The target was a Phage-Barnase-EndoU-ColicinE5/D-RelE like nuclease 3 domain-containing protein from the TACK group: MKDLAIYNILTINGACRETDRGAMKVRFSKRVLNHIVKRHPEVEAHVHKIAETVEYPEVIIRGTRGELKALKFYPALPIGPKYLVVVYREIHEEKVIITAYFTSNLAKIRGEIIWIK

The starting design was a minibinder of 92 residues: MRRRRVSAAQRRRELRELQRIFRREWRELQRSPRAARADRNGQLKFAFKVMRLARGEGPDVYRREKLEELIEEAERLGYPETAAALRRLAAQ

Here is the predicted structure of the unmutated complex.
Amino acid sequence: MKDLAIYNILTINGACRETDRGAMKVRFSKRVLNHIVKRHPEVEAHVHKIAETVEYPEVIIRGTRGELKALKFYPALPIGPKYLVVVYREIHEEKVIITAYFTSNLAKIRGEIIWIK
Amino acid sequence: MRRRRVSAAQRRRELRELQRIFRREWRELQRSPRAARADRNGQLKFAFKVMRLARGEGPDVYRREKLEELIEEAERLGYPETAAALRRLAAQ
């Protein structure tokens, strides 16, 4: 399995911050962001929610290949209430974003629920 | 002294208690043979609703009708202790 390219997202949109209390950094590249938006155009206006969801998740699911899925509910989107699903991997002390999408159907999200806020 | 006034601190304590009860009951349910039940969507949506209620978030969070709906959902999904905690909250 090939790791994704990692960039400091603090300069991309300002939505992700390192804190004294955080043990993990959230990173994703402009290339990954463009891929996400191409596959999931509804995310384009909401990129800052990607880092927010990874930093302050409400549910975390572990996928069958060790990938993690951070979930957060957004009740007031223009497209109606949706859950943002952010798929990432933990590499050393960093959270590397793979993809993100909105959904209203949680049954399709495979994996074990390992954490609830 | 009005009997029905609940301080912000008391409300926070009661909501933390709801959260503690739900987390315990959710963890127990996940370990049961029925954890692989087909209503995964309902289970996850309920978890989101209870956790947002515990944080004081969401529309109509303290309206009686919404709490009664959530209580019925808790009972249907297998969360009797959470349902009892929700009933205590609704009695306020």

The site combined a largely hydrophobic patch of target strands, including V59, L71, F73, Y83, I113 and I116, with the acidic E58, a helix carrying L106 and A107, and the last residue of the chain, K117. Binder helix 1 lay against the end of the target chain, while helix 2 crossed the patch. All structures and binding effects described here were computed rather than measured.

The first variant, L44M, ranked far lower than the starting design. In binder helix 2, L44 had rested against target L106 and I113, but with methionine no reliable binding mode was found. A longer, more flexible chain may have fitted these aliphatic residues less well than branched leucine.

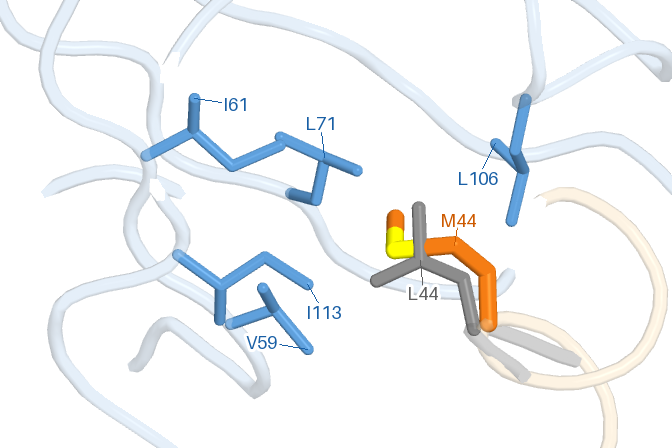
L44M overlaid on the earlier pose, with the old side chain in gray, the new one in orange and target residues, including L106 and I113, in blue. Dashes in these pictures mark polar contacts in a single prediction; the text follows the consensus of the predictions, so the two can differ.

R23Q, in helix 1, was predicted to weaken binding greatly. The arginine had donated a hydrogen bond to the backbone of target K117, and the variant could not be placed with confidence. Glutamine can also donate hydrogen bonds, so the missing reach or positive charge was a plausible cause.

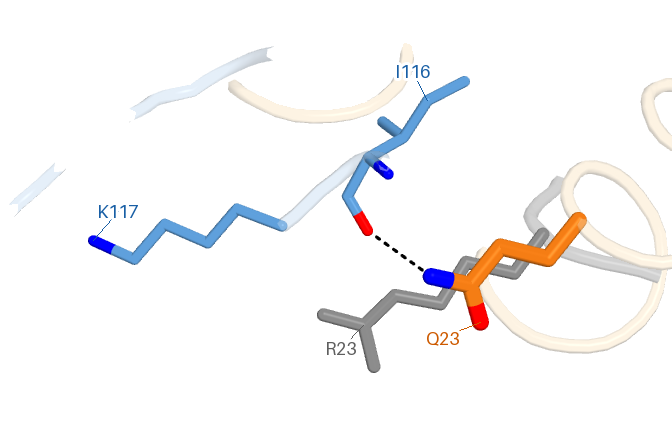
R23Q beside target I116 and K117.

Q10E left the ranking about the same, and the starting design remained the running best. Neither residue at this helix 1 position made a lasting contact with the target, which probably explained why the added negative charge mattered so little.

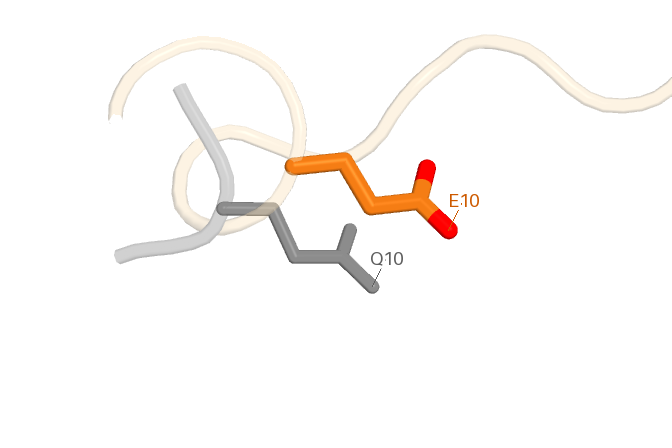
Q10E, with no target residue close enough to be drawn.

With F48W, the design ranked far lower. From the middle of helix 2, F48 had touched target E58, V59, L71, K72, F73, Y83 and L106. Tryptophan left the complex poorly defined, suggesting that its larger ring system could not settle into the space that phenylalanine filled.

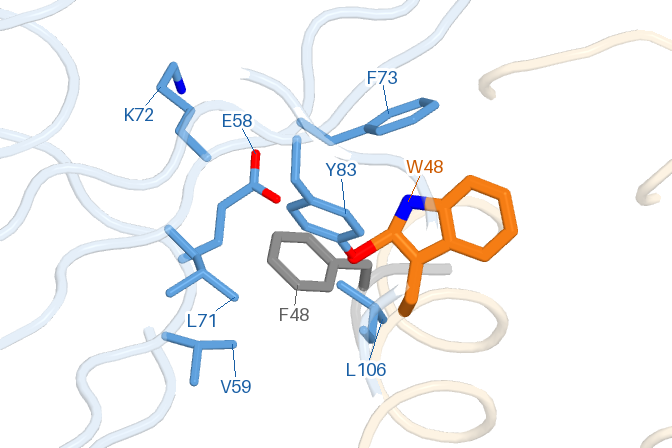
F48W among target V59, L71, F73, Y83 and L106.

N41Y also ranked far lower. The helix 2 asparagine had formed a hydrogen bond to the backbone of target L106 and leaned on A107, whereas the tyrosine variant had no dependable pose. A small amide can approach a backbone closely, and a bulky ring probably could not reproduce that geometry.

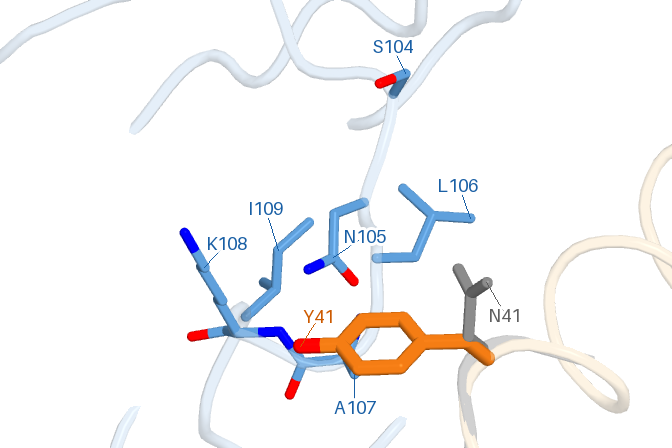
N41Y overlaid on the earlier pose, near target residues S104 to I109.

A large weakening of binding was predicted for L44R. Leucine's packing against target L106 and I113 gave way to an uncertain binding mode. Burying a charged group among hydrophobic side chains is costly, and arginine, like methionine, may also have been too long.

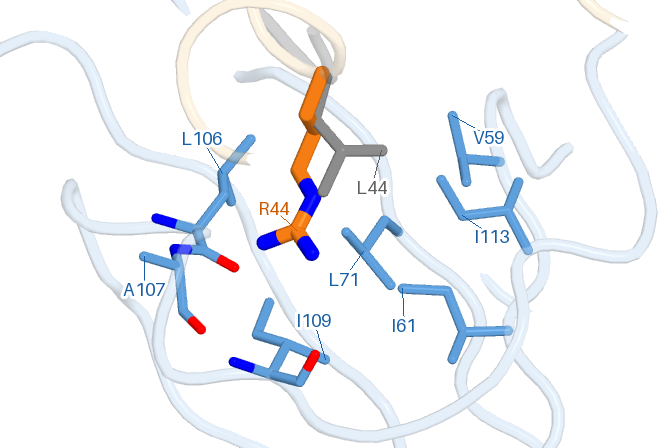
L44R overlaid on the earlier pose, near target V59, I61, L71, L106 and I113.

F48P ranked far below the running best. It removed the ring that had covered the target patch around V59, F73 and Y83, and no convincing complex emerged. Proline also lacks the backbone NH needed in the middle of a helix, so both lost packing and a distorted helix 2 may have contributed.

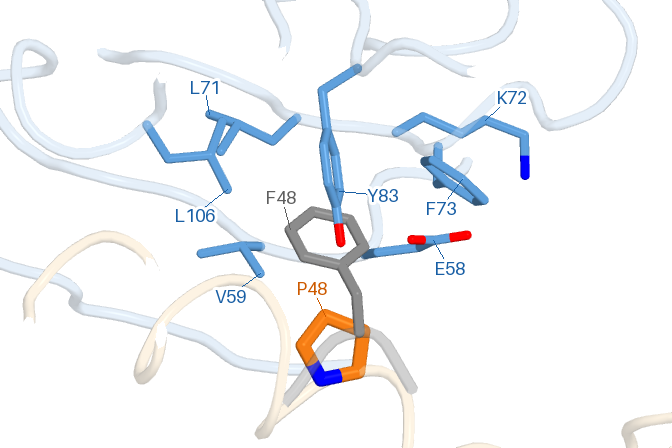
F48P facing target V59, L71, F73 and Y83.

Q19R ranked higher and became the running best. On helix 1, arginine kept the hydrogen bond that glutamine had made to the backbone of target K117, while binder R23 gained one to the backbone of target I116. A longer, positively charged donor may have suited the oxygen atoms at the end of the target chain and helped position its neighbor.

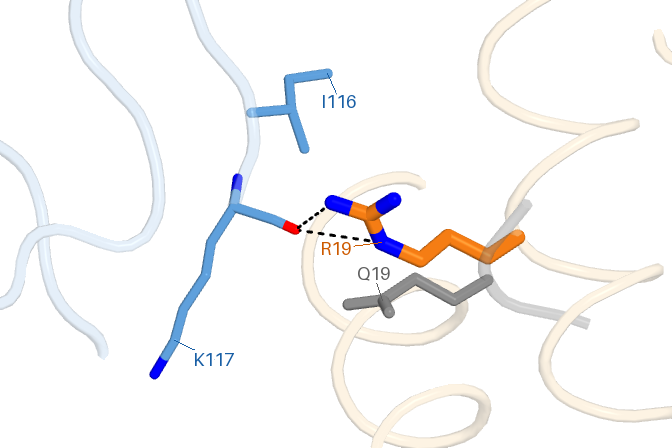
Q19R beside target I116 and K117.

Made on the design carrying R19, N41Q was predicted to weaken binding. Glutamine still touched target A107 but lost the hydrogen bond to the L106 backbone. Binder K45 lost its contacts with target Y83 and S104, and binder F48 its contact with target K72. Binder W26 and L44 gained some packing, but the extra methylene apparently put the amide out of register.

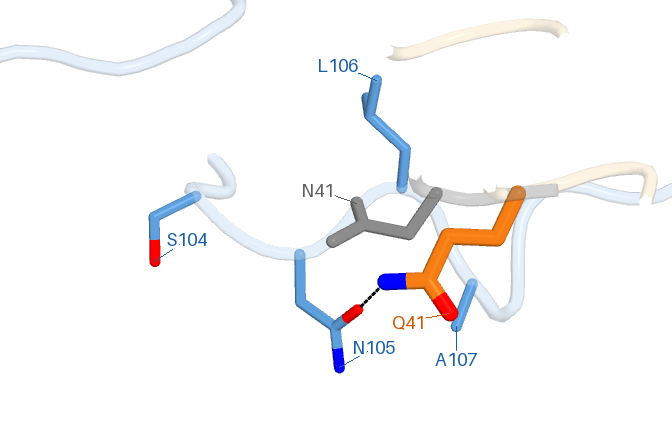
N41Q near target S104, N105, L106 and A107.

L44G ranked far lower, with no well-defined pose. Glycine offered no side chain to replace leucine against target L106 and I113, and it tends to destabilize helices. Together with methionine and arginine, it suggested that this position depended on both hydrophobic bulk and shape.

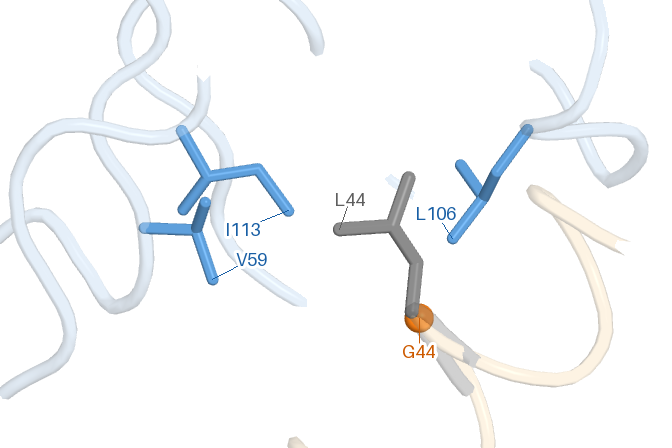
L44G overlaid on the earlier pose, near target V59, L106 and I113.

Predicted binding fell sharply with M51E. The helix 2 methionine had lain against target I116, and with glutamate the binder's placement became uncertain. A carboxylate was probably a poor partner for isoleucine and may also have been repelled by nearby target E58.

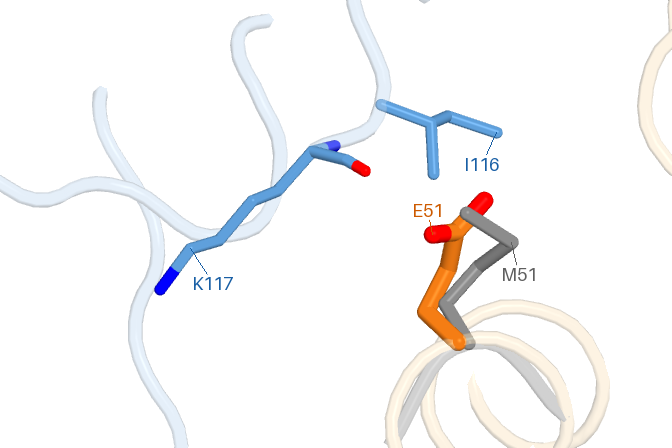
M51E overlaid on the earlier pose, beside target I116 and K117.

R19K ranked lower than the running best. Lysine only grazed target K117, where arginine had made a backbone hydrogen bond, and binder R23 lost its bond to target I116. Positive charge alone thus seemed insufficient at position 19; arginine's longer reach and broad guanidinium group probably mattered as well.

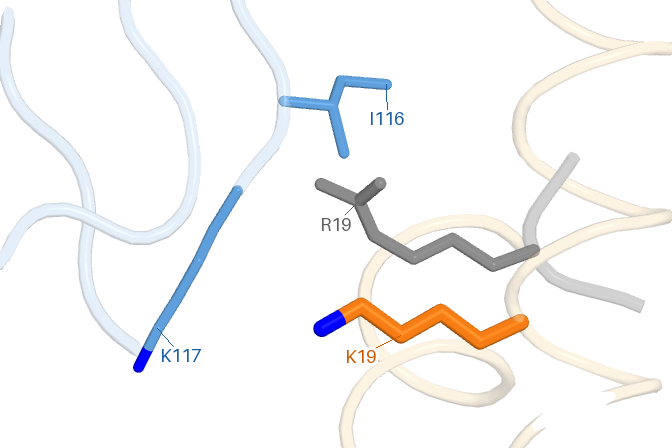
R19K next to target I116 and K117.

M51L was predicted to strengthen binding and was carried forward with Q19R. Methionine had contacted target I116, whereas leucine leaned on target E58. Binder R23, W26 and R40 gained packing against target K117, I114 and I113, respectively, although binder N41 lost its bond to target L106 and binder K45 let go of target Y83 and S104. The compact, helix-favoring leucine may have seated the binder better along the target's last strand.

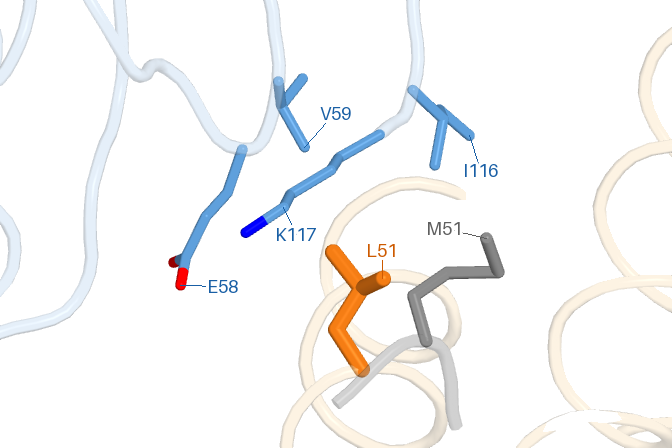
M51L among target E58, V59, I116 and K117.

Against this new running best, R23M ranked far lower. Arginine had formed hydrogen bonds to the backbone of target I116 and K117; methionine, with no side-chain donor, merely rested on I116. The binder shifted, and its F22 and W26 lost contacts along target I114 to I116. Although binder N41 and K45 recovered earlier contacts, the result suggested that R23 helped hold helix 1 in place.

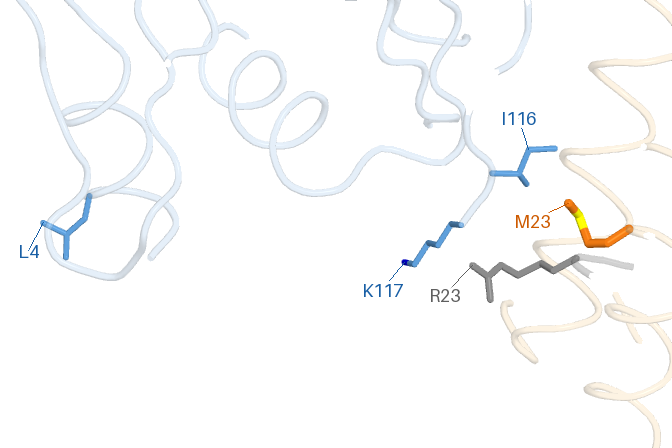
R23M near target L4, I116 and K117.

N41I was expected to weaken binding severely. Isoleucine touched target A107 just as asparagine had, but the binder moved and its R40 came away from target I113. These contacts did not fully explain so large a drop, though a nonpolar, beta-branched residue may have sat awkwardly beside the target backbone.

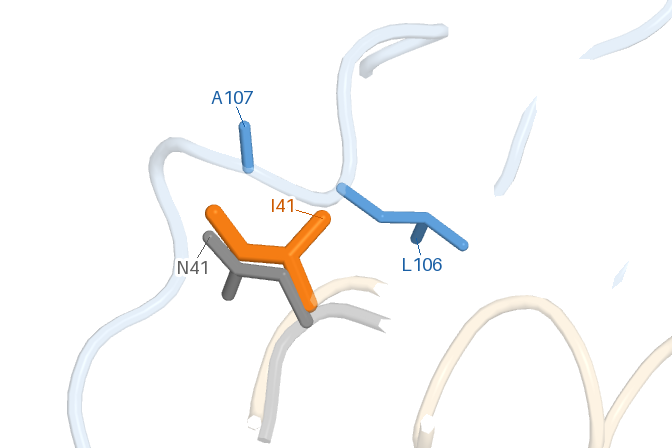
N41I beside target L106 and A107.

The charge reversal R23E ranked far lower and yielded no trustworthy pose. Glutamate could not donate the hydrogen bonds that arginine had made to target I116 and K117, and its negative charge was probably unfavorable near their backbone oxygens.

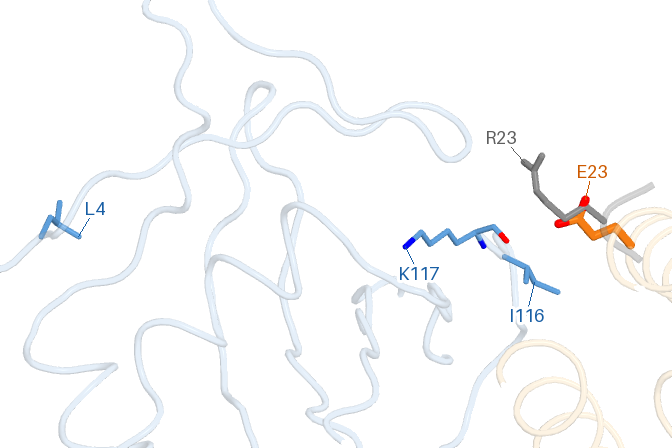
R23E with target L4, I116 and K117.

R52P brought a large fall in rank. In the running best, this helix 2 arginine had lain against target F73, whereas proline made no persistent contact. Binder R23 and N41 gained contacts, but binder R55 came near the like-charged target K117. Lost packing and strain from proline within the helix were both plausible causes.

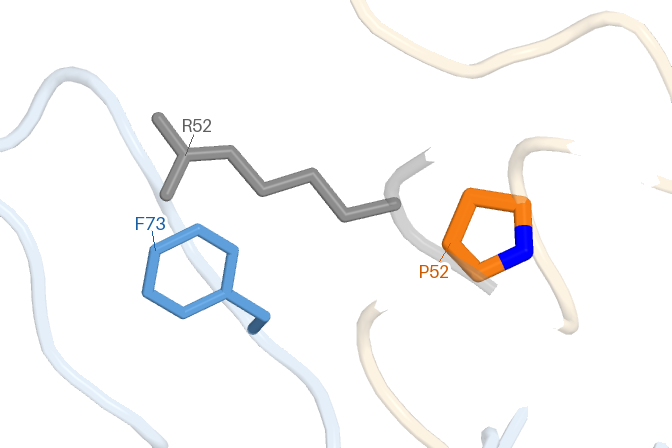
R52P beside target F73.

R23Q, now made in the Q19R/M51L background, again ranked far lower. Glutamine kept a hydrogen bond to the backbone of target K117 but lost the packing there and the bond to I116. On helix 2, binder R40 lost contacts with target I109 and I113, and binder L44 with target V59. A shorter, neutral donor seemed able to do only part of arginine's job.

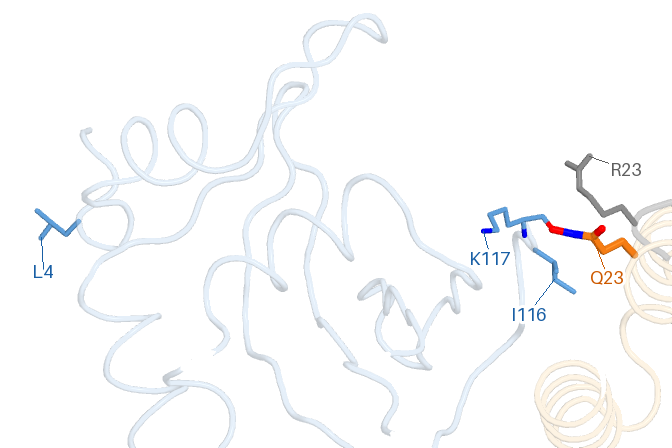
R23Q near target L4, I116 and K117.

R40P ranked higher and became the running best. Arginine had bonded to the backbone of target I109 and G111 and touched R110 and I113, while proline simply sat against target E112. Its neighbor, binder N41, gained hydrogen bonds to the backbone of target L106, A107 and I109. Unlike positions 48 and 52, position 40 lay near the start of helix 2, where proline is readily accommodated, and its rigidity may have helped aim the asparagine.

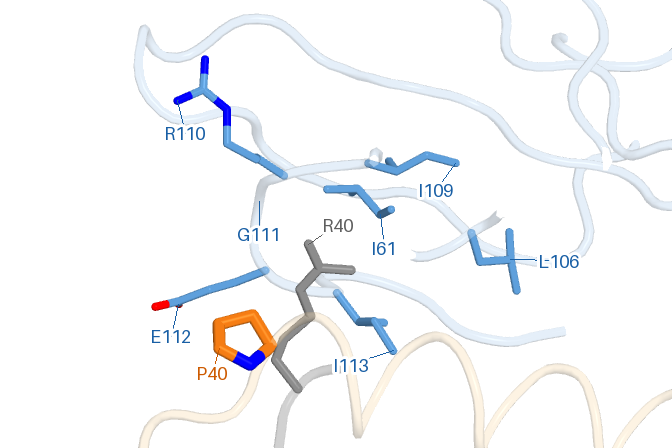
R40P near target I61, L106 and I109 to I113.

The best design overall, Q19R/R40P/M51L, ranked far higher than the start and had a confidently predicted interface: MRRRRVSAAQRRRELRELRRIFRREWRELQRSPRAARADPNGQLKFAFKVLRLARGEGPDVYRREKLEELIEEAERLGYPETAAALRRLAAQ

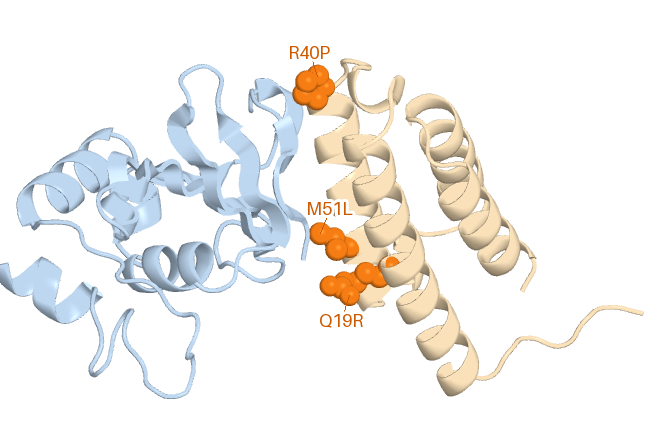
The final complex, with the target in pale blue, the binder in pale orange and the side chains changed by Q19R/R40P/M51L as orange spheres.

Taken together, the predictions favored a closely fitted hydrophobic center flanked by hydrogen bonds to the target backbone. At the center, they favored phenylalanine at binder position 48, against target V59, L71, F73, Y83 and L106, and leucine at 44, against target V59, I61, L71, L106 and I109. Leucine was also preferred at 51, where it contacted both target E58 and I116 in the final model. Binder F22 and W26 covered the target's last strand and binder R55 formed a salt bridge with target E58, although no variant tested these positions.

On one flank, the predictions favored arginines at binder positions 19 and 23, long cationic donors reaching the backbone at the end of the target chain. On the other, they favored a small amide, N41, preceded by proline at 40. They argued against longer, charged or absent side chains at 44, a larger ring at 48, bulkier residues at 41, lysine at 19, neutral or acidic replacements at 23, an acid at 51, and proline within helix 2 at 48 or 52.